Side-chain swaps in a minibinder against acyl-coenzyme A thioesterase 13

A phenylalanine marks the spot where an exposed strand meets a helical surface on the target, acyl-coenzyme A thioesterase 13 from Rosoideae. An 84-residue minibinder is modelled across this site. All structures and effects described here are computed predictions, and none has been checked by experiment.

Target sequence: MEDKKLQKSKKWLDDLSKGAEGIHELEALTVAGLQVIHAHKGFFLCHFIVPSHLSDQDGNWHVGAIATIVDDVGAATVYSAVGDVKSVDFTISYYSRVKIKEEVELEAEIVGDMGKLICVVVKVTRKENGQLVALGKQWMAPFSIKTHQSPVTSRL

Starting binder: SLQDLYDLAGDPEEYVDAEGLSFRVQIYINEDGRQVAIYTVIFLNEDGVLKRRIMTYTFTEEERDEDPDEVGFFFLFEFFGFRR

A model of the two together, with the target as the first chain:
Amino acid sequence: MEDKKLQKSKKWLDDLSKGAEGIHELEALTVAGLQVIHAHKGFFLCHFIVPSHLSDQDGNWHVGAIATIVDDVGAATVYSAVGDVKSVDFTISYYSRVKIKEEVELEAEIVGDMGKLICVVVKVTRKENGQLVALGKQWMAPFSIKTHQSPVTSRL
Amino acid sequence: SLQDLYDLAGDPEEYVDAEGLSFRVQIYINEDGRQVAIYTVIFLNEDGVLKRRIMTYTFTEEERDEDPDEVGFFFLFEFFGFRR
Repeated sequence: MEDKKLQKSKKWLDDLSKGAEGIHELEALTVAGLQVIHAHKGFFLCHFIVPSHLSDQDGNWHVGAIATIVDDVGAATVYSAVGDVKSVDFTISYYSRVKIKEEVELEAEIVGDMGKLICVVVKVTRKENGQLVALGKQWMAPFSIKTHQSPVTSRL
Repeated sequence: SLQDLYDLAGDPEEYVDAEGLSFRVQIYINEDGRQVAIYTVIFLNEDGVLKRRIMTYTFTEEERDEDPDEVGFFFLFEFFGFRR
């Protein structure tokens, strides 16, 4: 079956959570300590205690770190179902702040499959009370799909 | 089309906590075969006014294996690490 893709995506997140050196150092530091609680094709549930090195100046989990871990968990979730993909559109909205040492839950699920494009949503909540922290949405394409069209920006 | 996808993805949500923040990366390949990323940050400034910043970056040949999302996350670390 597709256990190989799931095993690869879990291994990739596990390897990141243990730290890496070099060009991906910030990414590895951002994900270090992530625990995959449950995973199956197109779904990941993770827990994460916010380490102090990811603090902004107010003692809160830095918004850049949140975006990074959301992207990584989302990518692993899509990979578990369809294999190699690349991002086409990534959006994250922040709803509340999380202090250093607090624990969160990340729940990622594929919510759309339009044949050529896969959509994953990653919901970040406080483990203590379920309060929404952030919501990420990412559209991804297999490497074989051409993305040679410029987005229209006139709505700005 | 890709424009239909971007329209479906929508603008960042208006609802945010006290910081009023959302972030978007749109990625495409231009006519020269280069990755191009459009980064949009929506935030509330110190006066409580909603602001929108847009940056476009074209990746070089040497950068073709870079992840535009991760580059955007570096911008978030730079942009918001100094808000206080």

The binder's first strand pairs with the target's backbone at Val88, Phe90, Ile92 and Tyr94, while its second helix lies against the target's helices. Each mutant is compared with the baseline, meaning the best design so far, which is initially the starting binder.

V25K changes a first-strand valine that rests on target Phe90 and shares a backbone hydrogen bond with it. The mutant is a far poorer predicted binder. Lys25 keeps both contacts and adds a salt bridge to target Asp71, but binder Leu5 and Ile27 lose their packing against target Val88. That loss, and the cost of partly burying a charge, may outweigh the new ion pair.

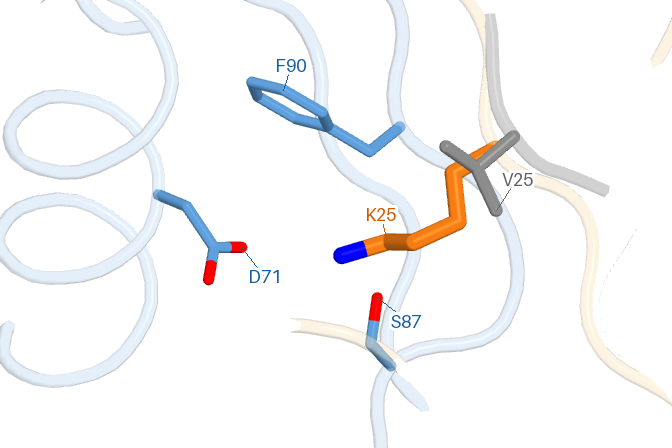
V25K beside target Asp71, Ser87 and Phe90, with the old side chain gray, the new one orange and target residues blue. Only one of the repeated predictions is pictured each time, with dashes for its possible hydrogen bonds; the description keeps to bonds found in a majority of the models.

Y6F removes the hydroxyl from a first-helix tyrosine that touches target Val88. This swap is predicted to weaken binding greatly. The mutant cannot be placed reliably on the target, and the tyrosine's contact does not explain why its hydroxyl should matter.

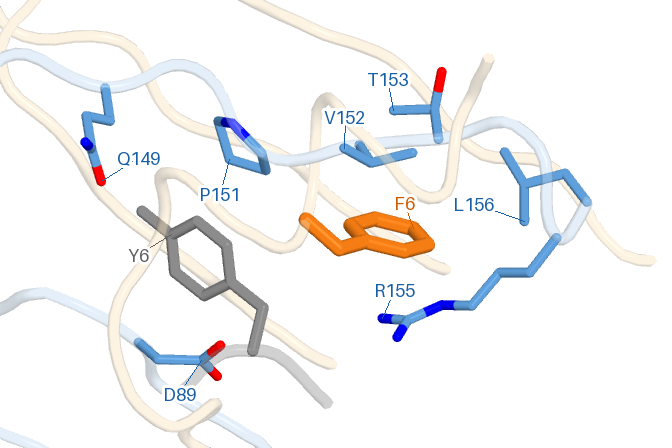
Y6F overlaid on the baseline pose, near target Asp89, Val152 and Arg155.

Binder Ile54, in the third strand, has no consistent contact with the target, and I54Y gives it an aromatic ring. The mutant ranks far worse, with no dependable bound arrangement. The larger side chain may disturb the binder's own fold.

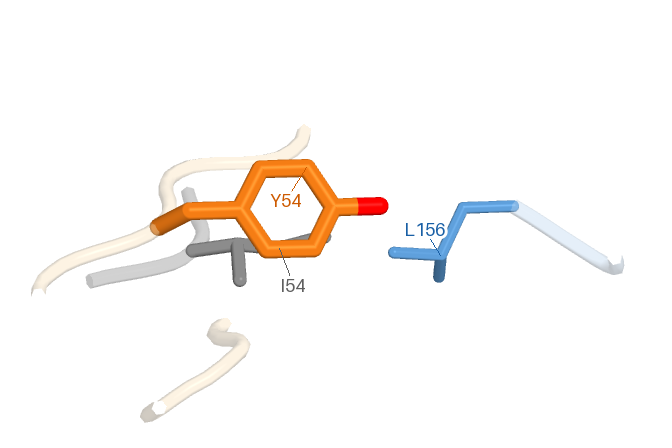
I54Y overlaid on the baseline pose, with target Leu156.

I38L moves the branch point of a second-strand side chain that also lacks a regular partner on the target. The result is expected to be a weaker binder. Leu38 gains no lasting contact, although binder Asp69 now presses against target Asp71. Crowding of like charges could contribute, but the link is indirect.

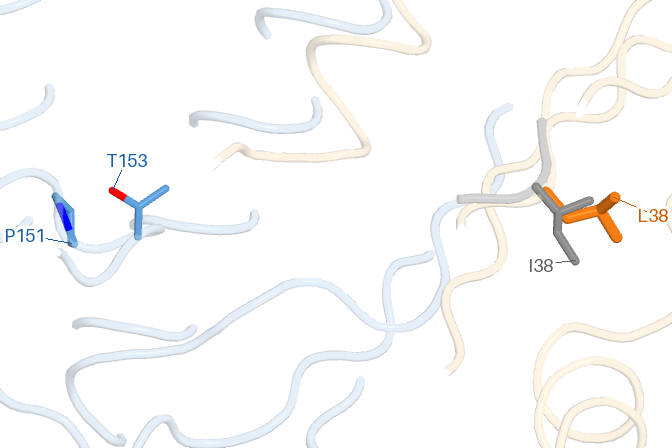
I38L with target Pro151 and Thr153.

Binder Phe73 reaches from the second helix to target Ala67, Thr68, Asp71 and Phe90. Exchanging its ring for an amide, F73Q, is predicted to be severely damaging. No convincing complex emerges, perhaps because a polar group is poorly suited to the space beside the target's alanine and phenylalanine.

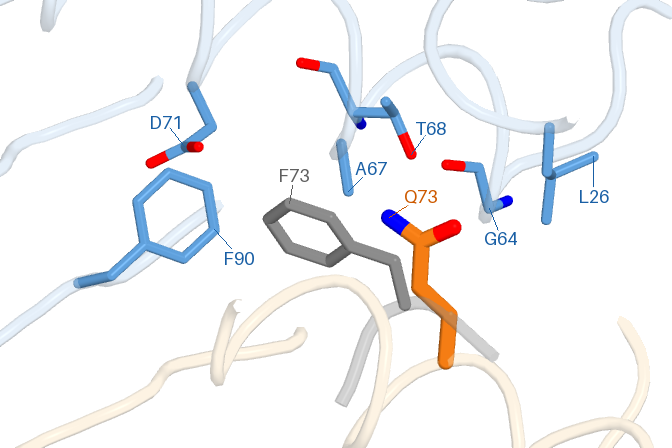
F73Q overlaid on the baseline pose, among target Ala67, Thr68, Asp71 and Phe90.

Y28F takes the hydroxyl off a first-strand tyrosine with no persistent target contact. The mutant ranks about the same and is not carried forward. Phe28 likewise stays unengaged, which suggests that the hydroxyl contributes little here.

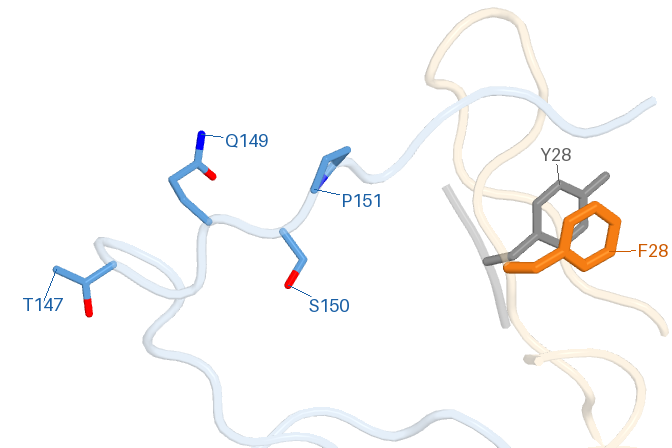
Y28F with target Thr147, Gln149, Ser150 and Pro151.

F77Y adds a hydroxyl to a second-helix ring nestled among target Leu26, His62, Gly64 and Ala65. The mutant is expected to be a much weaker binder. Its position on the target becomes uncertain, possibly because this recess has neither room nor a well-placed partner for the hydroxyl.

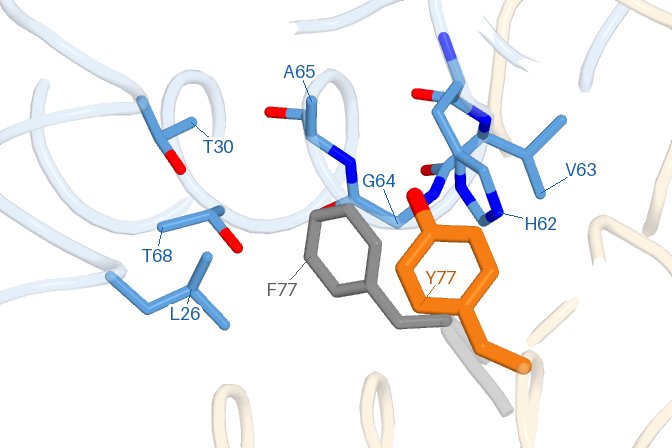
F77Y overlaid on the baseline pose, among target Leu26, Thr30, His62, Gly64 and Ala65.

In the loop after the second helix, binder Phe80 leans on target Val63. The swap F80I is predicted to weaken binding. Ile80 holds no stable target contact, and binder Ile27 loses its packing on target Val88. The shorter, branched side chain probably cannot reach as far as the ring.

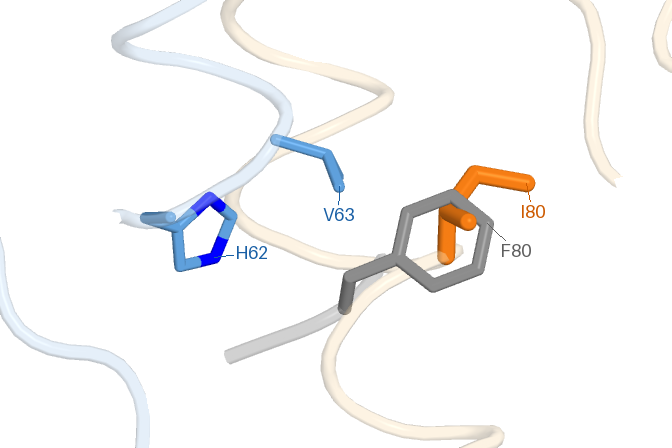
F80I beside target His62 and Val63.

F73L puts leucine in place of the binder ring that touches target Ala67, Thr68, Asp71 and Phe90. This mutant ranks far worse and has no trustworthy bound structure. Hydrophobic character alone seems insufficient on this baseline, though there are no new contacts to show why.

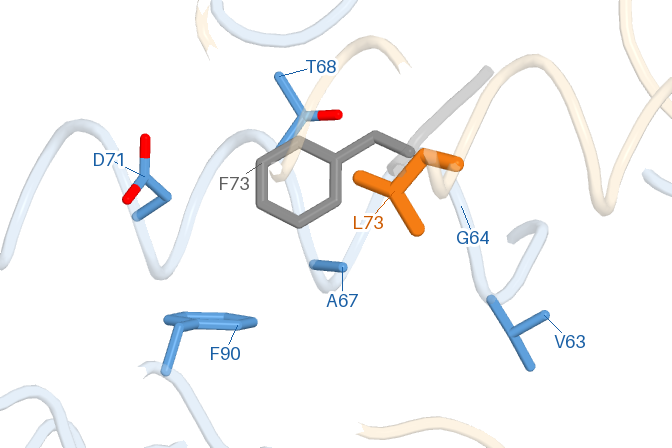
F73L overlaid on the baseline pose, among target Ala67, Thr68, Asp71 and Phe90.

Binder Asp69, in the second helix, forms hydrogen bonds with target Ser87 and Gln138 and lies near the like charge of target Asp71. D69L is a better predicted binder and becomes the baseline. Leu69 settles against target Ser87 and Phe90. Elsewhere, binder Val25 stops packing on that phenylalanine, and binder Arg84 meets target Gln57. Relief of charge repulsion and the new nonpolar contact probably more than repay the lost hydrogen bonds.

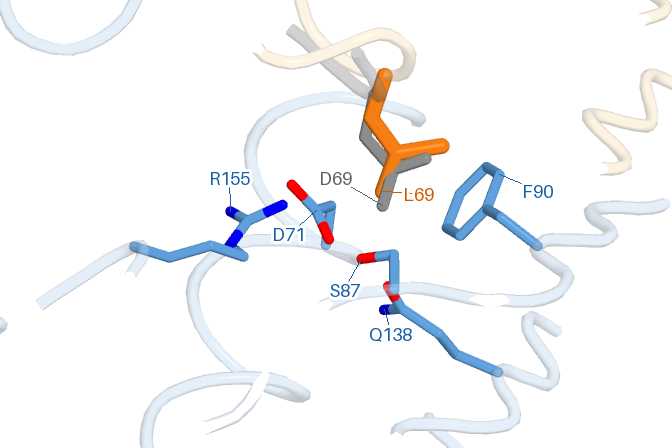
D69L among target Asp71, Ser87, Phe90 and Gln138.

On the D69L baseline, binder Phe77 touches target Leu26, Thr30, His62, Gly64 and Ala65. F77E, which makes it acidic, is predicted to be highly damaging. Of those partners Glu77 keeps only His62, with which it forms a hydrogen bond, and the binder shifts. Together with F77Y, this suggests a recess that prefers a wholly nonpolar side chain.

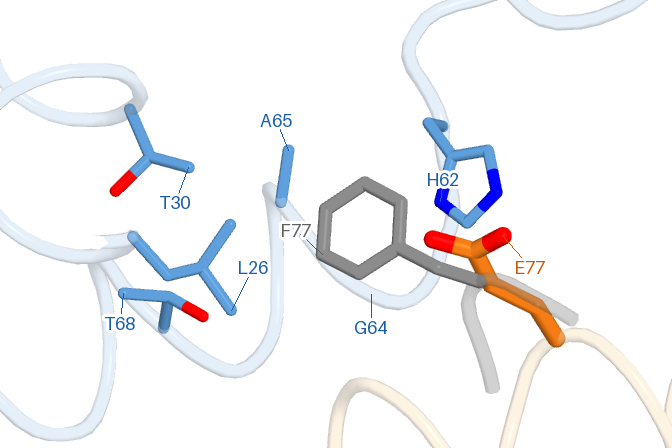
F77E among target Leu26, Thr30, His62, Gly64 and Ala65.

L21Y enlarges a first-strand leucine that lies against target Val63 and Tyr94 and pairs with the latter's backbone. The mutant is a poorer predicted binder. Tyr21 retains these contacts, but the binder moves, and its Arg84 loses both its contact with target Gln57 and a salt bridge to target Asp58. Fitting the larger ring may come at the expense of other parts of the interface.

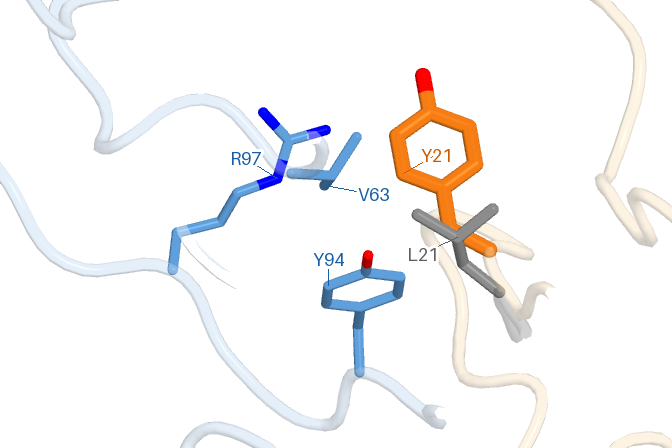
L21Y beside target Val63, Tyr94 and Arg97.

Further along that strand, binder Phe23 covers target Ile92 and is hydrogen-bonded to its backbone. F23L is predicted to weaken binding sharply. The backbone bond survives but the side-chain contact does not, and as the binder shifts, its Arg84 again leaves target Gln57 and Asp58. Leucine is probably too small to fill the ring's place.

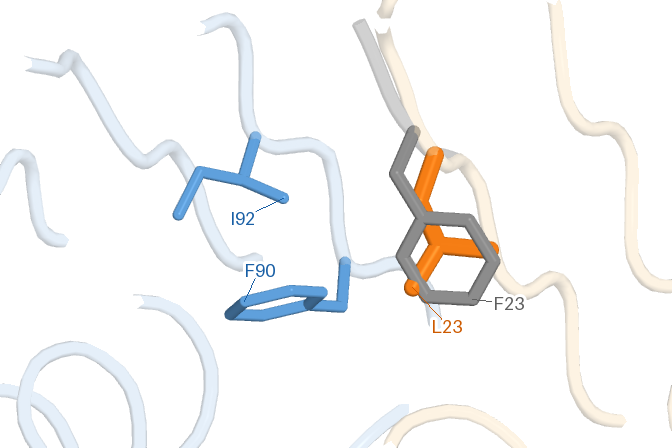
F23L beside target Phe90 and Ile92.

D17G removes the side chain of a binder loop aspartate that only grazes target Ser93 and Tyr95. The swap is predicted to be advantageous, making D17G+D69L the baseline. Gly17 itself merely brushes the target, but the binder repositions. Its Ala18 gains a backbone hydrogen bond with target Tyr94 and rests on target Tyr95, while its Leu8 reaches target Trp139. Binder Arg84 lets go of target Gln57 and Asp58 here too, so that loss alone need not be decisive. Glycine's flexibility may let the loop extend the backbone pairing.

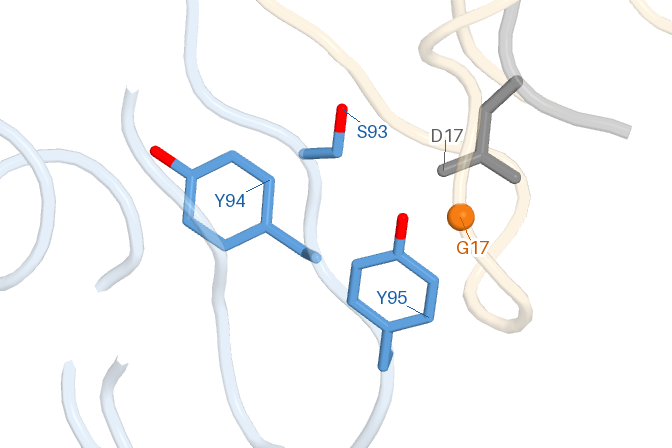
D17G near target Ser93, Tyr94 and Tyr95, with the old binder overlaid on the new pose.

Binder Gly20, in the first strand, has no sustained contact with the target, and G20L gives it a nonpolar side chain. The mutant is expected to be a far stronger binder, and D17G+G20L+D69L becomes the baseline. Leu20 lies against target Val63 and Tyr94. The complex adjusts so that binder Arg24 touches target Thr91, and binder Phe80 and Gly81 make backbone hydrogen bonds to target His62 and Gln57, respectively. The binder's first helix gives up some packing on target Val88 and Trp139. Covering the hydrophobic patch likely drives the gain, helped by the new loop contacts.

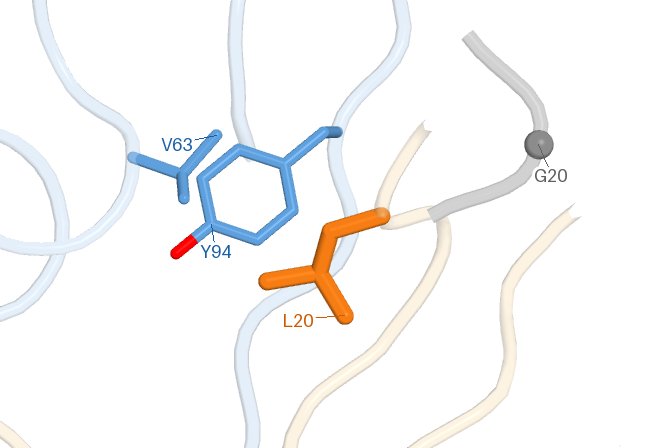
G20L beside target Val63 and Tyr94, with the old binder overlaid on the new pose.

In this baseline, binder Phe73 contacts target Leu26, Ala67, Thr68, Asp71 and Phe90. Shrinking it with F73V is predicted to be tolerated, ranking about level, and the baseline keeps phenylalanine. Val73 touches target Gly64, binder Phe23 now reaches target Phe90, and binder Leu69 trades target Ser87 for Asp71. These neighbours may compensate for the missing ring. Because glutamine and leucine were tried on the starting binder, the difference could reflect either valine itself or the swaps accumulated since.

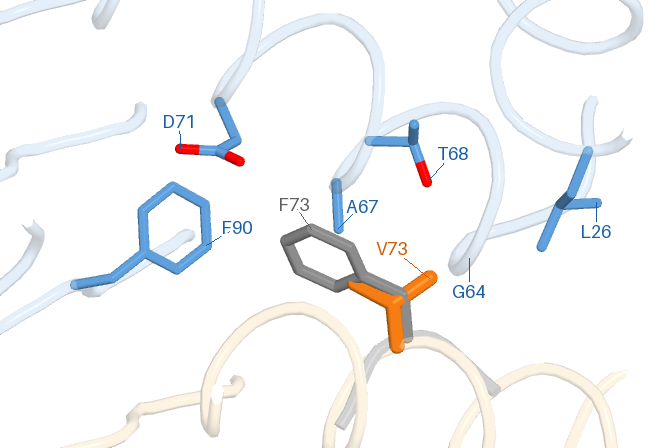
F73V among target Leu26, Gly64, Ala67, Thr68, Asp71 and Phe90.

F82N places a small amide where a binder loop phenylalanine rests on target Gln57. Predicted binding is essentially unchanged, and the swap is not kept. Asn82 makes only glancing contact with that glutamine, so the ring's packing appears to add little.

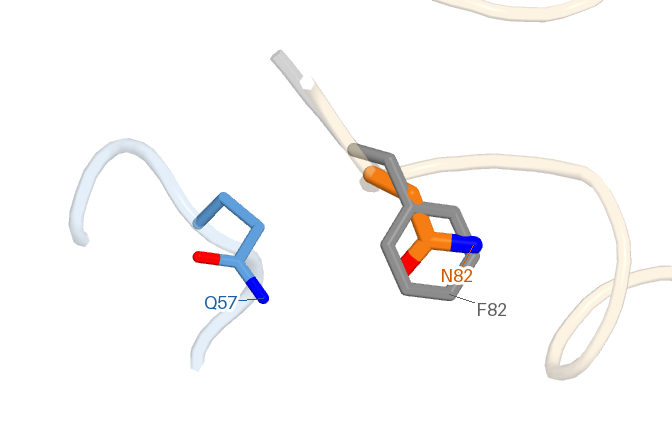
F82N beside target Gln57.

The best design overall is D17G+G20L+D69L, a far better predicted binder than the start.

Its sequence: SLQDLYDLAGDPEEYVGAELLSFRVQIYINEDGRQVAIYTVIFLNEDGVLKRRIMTYTFTEEERDEDPLEVGFFFLFEFFGFRR

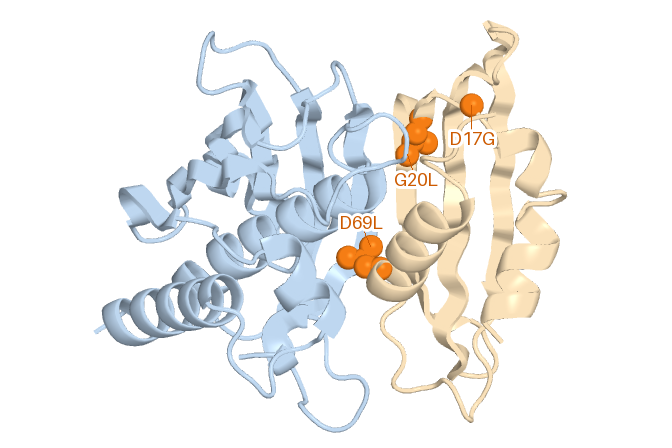
The final complex, with the target pale blue, the binder pale orange and the side chains changed by D17G+G20L+D69L as orange spheres.

For this target, the predictions favor a binder strand whose positions 21, 23, 25 and 27 pair with the backbone of target Tyr94, Ile92, Phe90 and Val88. Nonpolar side chains of suitable size support that pairing: leucine at 20 over target Val63 and Tyr94, leucine rather than tyrosine at 21, phenylalanine at 23 over target Ile92, and valine rather than lysine at 25. Glycine is preferred to aspartate at 17 in the preceding loop. Binder Glu19 and Arg24 form salt bridges with target Arg97 and Asp89, although no mutant tests their value.

On the binder's second helix, the predictions favor leucine at 69, beside target Phe90, and phenylalanine at 77, in the recess around target Leu26 and Gly64. Phenylalanine is the safest choice at binder position 73, with valine tolerated in the best design. Results on the starting binder also support keeping its Tyr6, Ile38, Ile54 and Phe80, whereas positions 28 and 82 each accept the swap tried. The features to avoid are an acid next to target Asp71, polar groups at binder position 77, and a new salt bridge or hydrogen bond gained at the cost of nonpolar packing.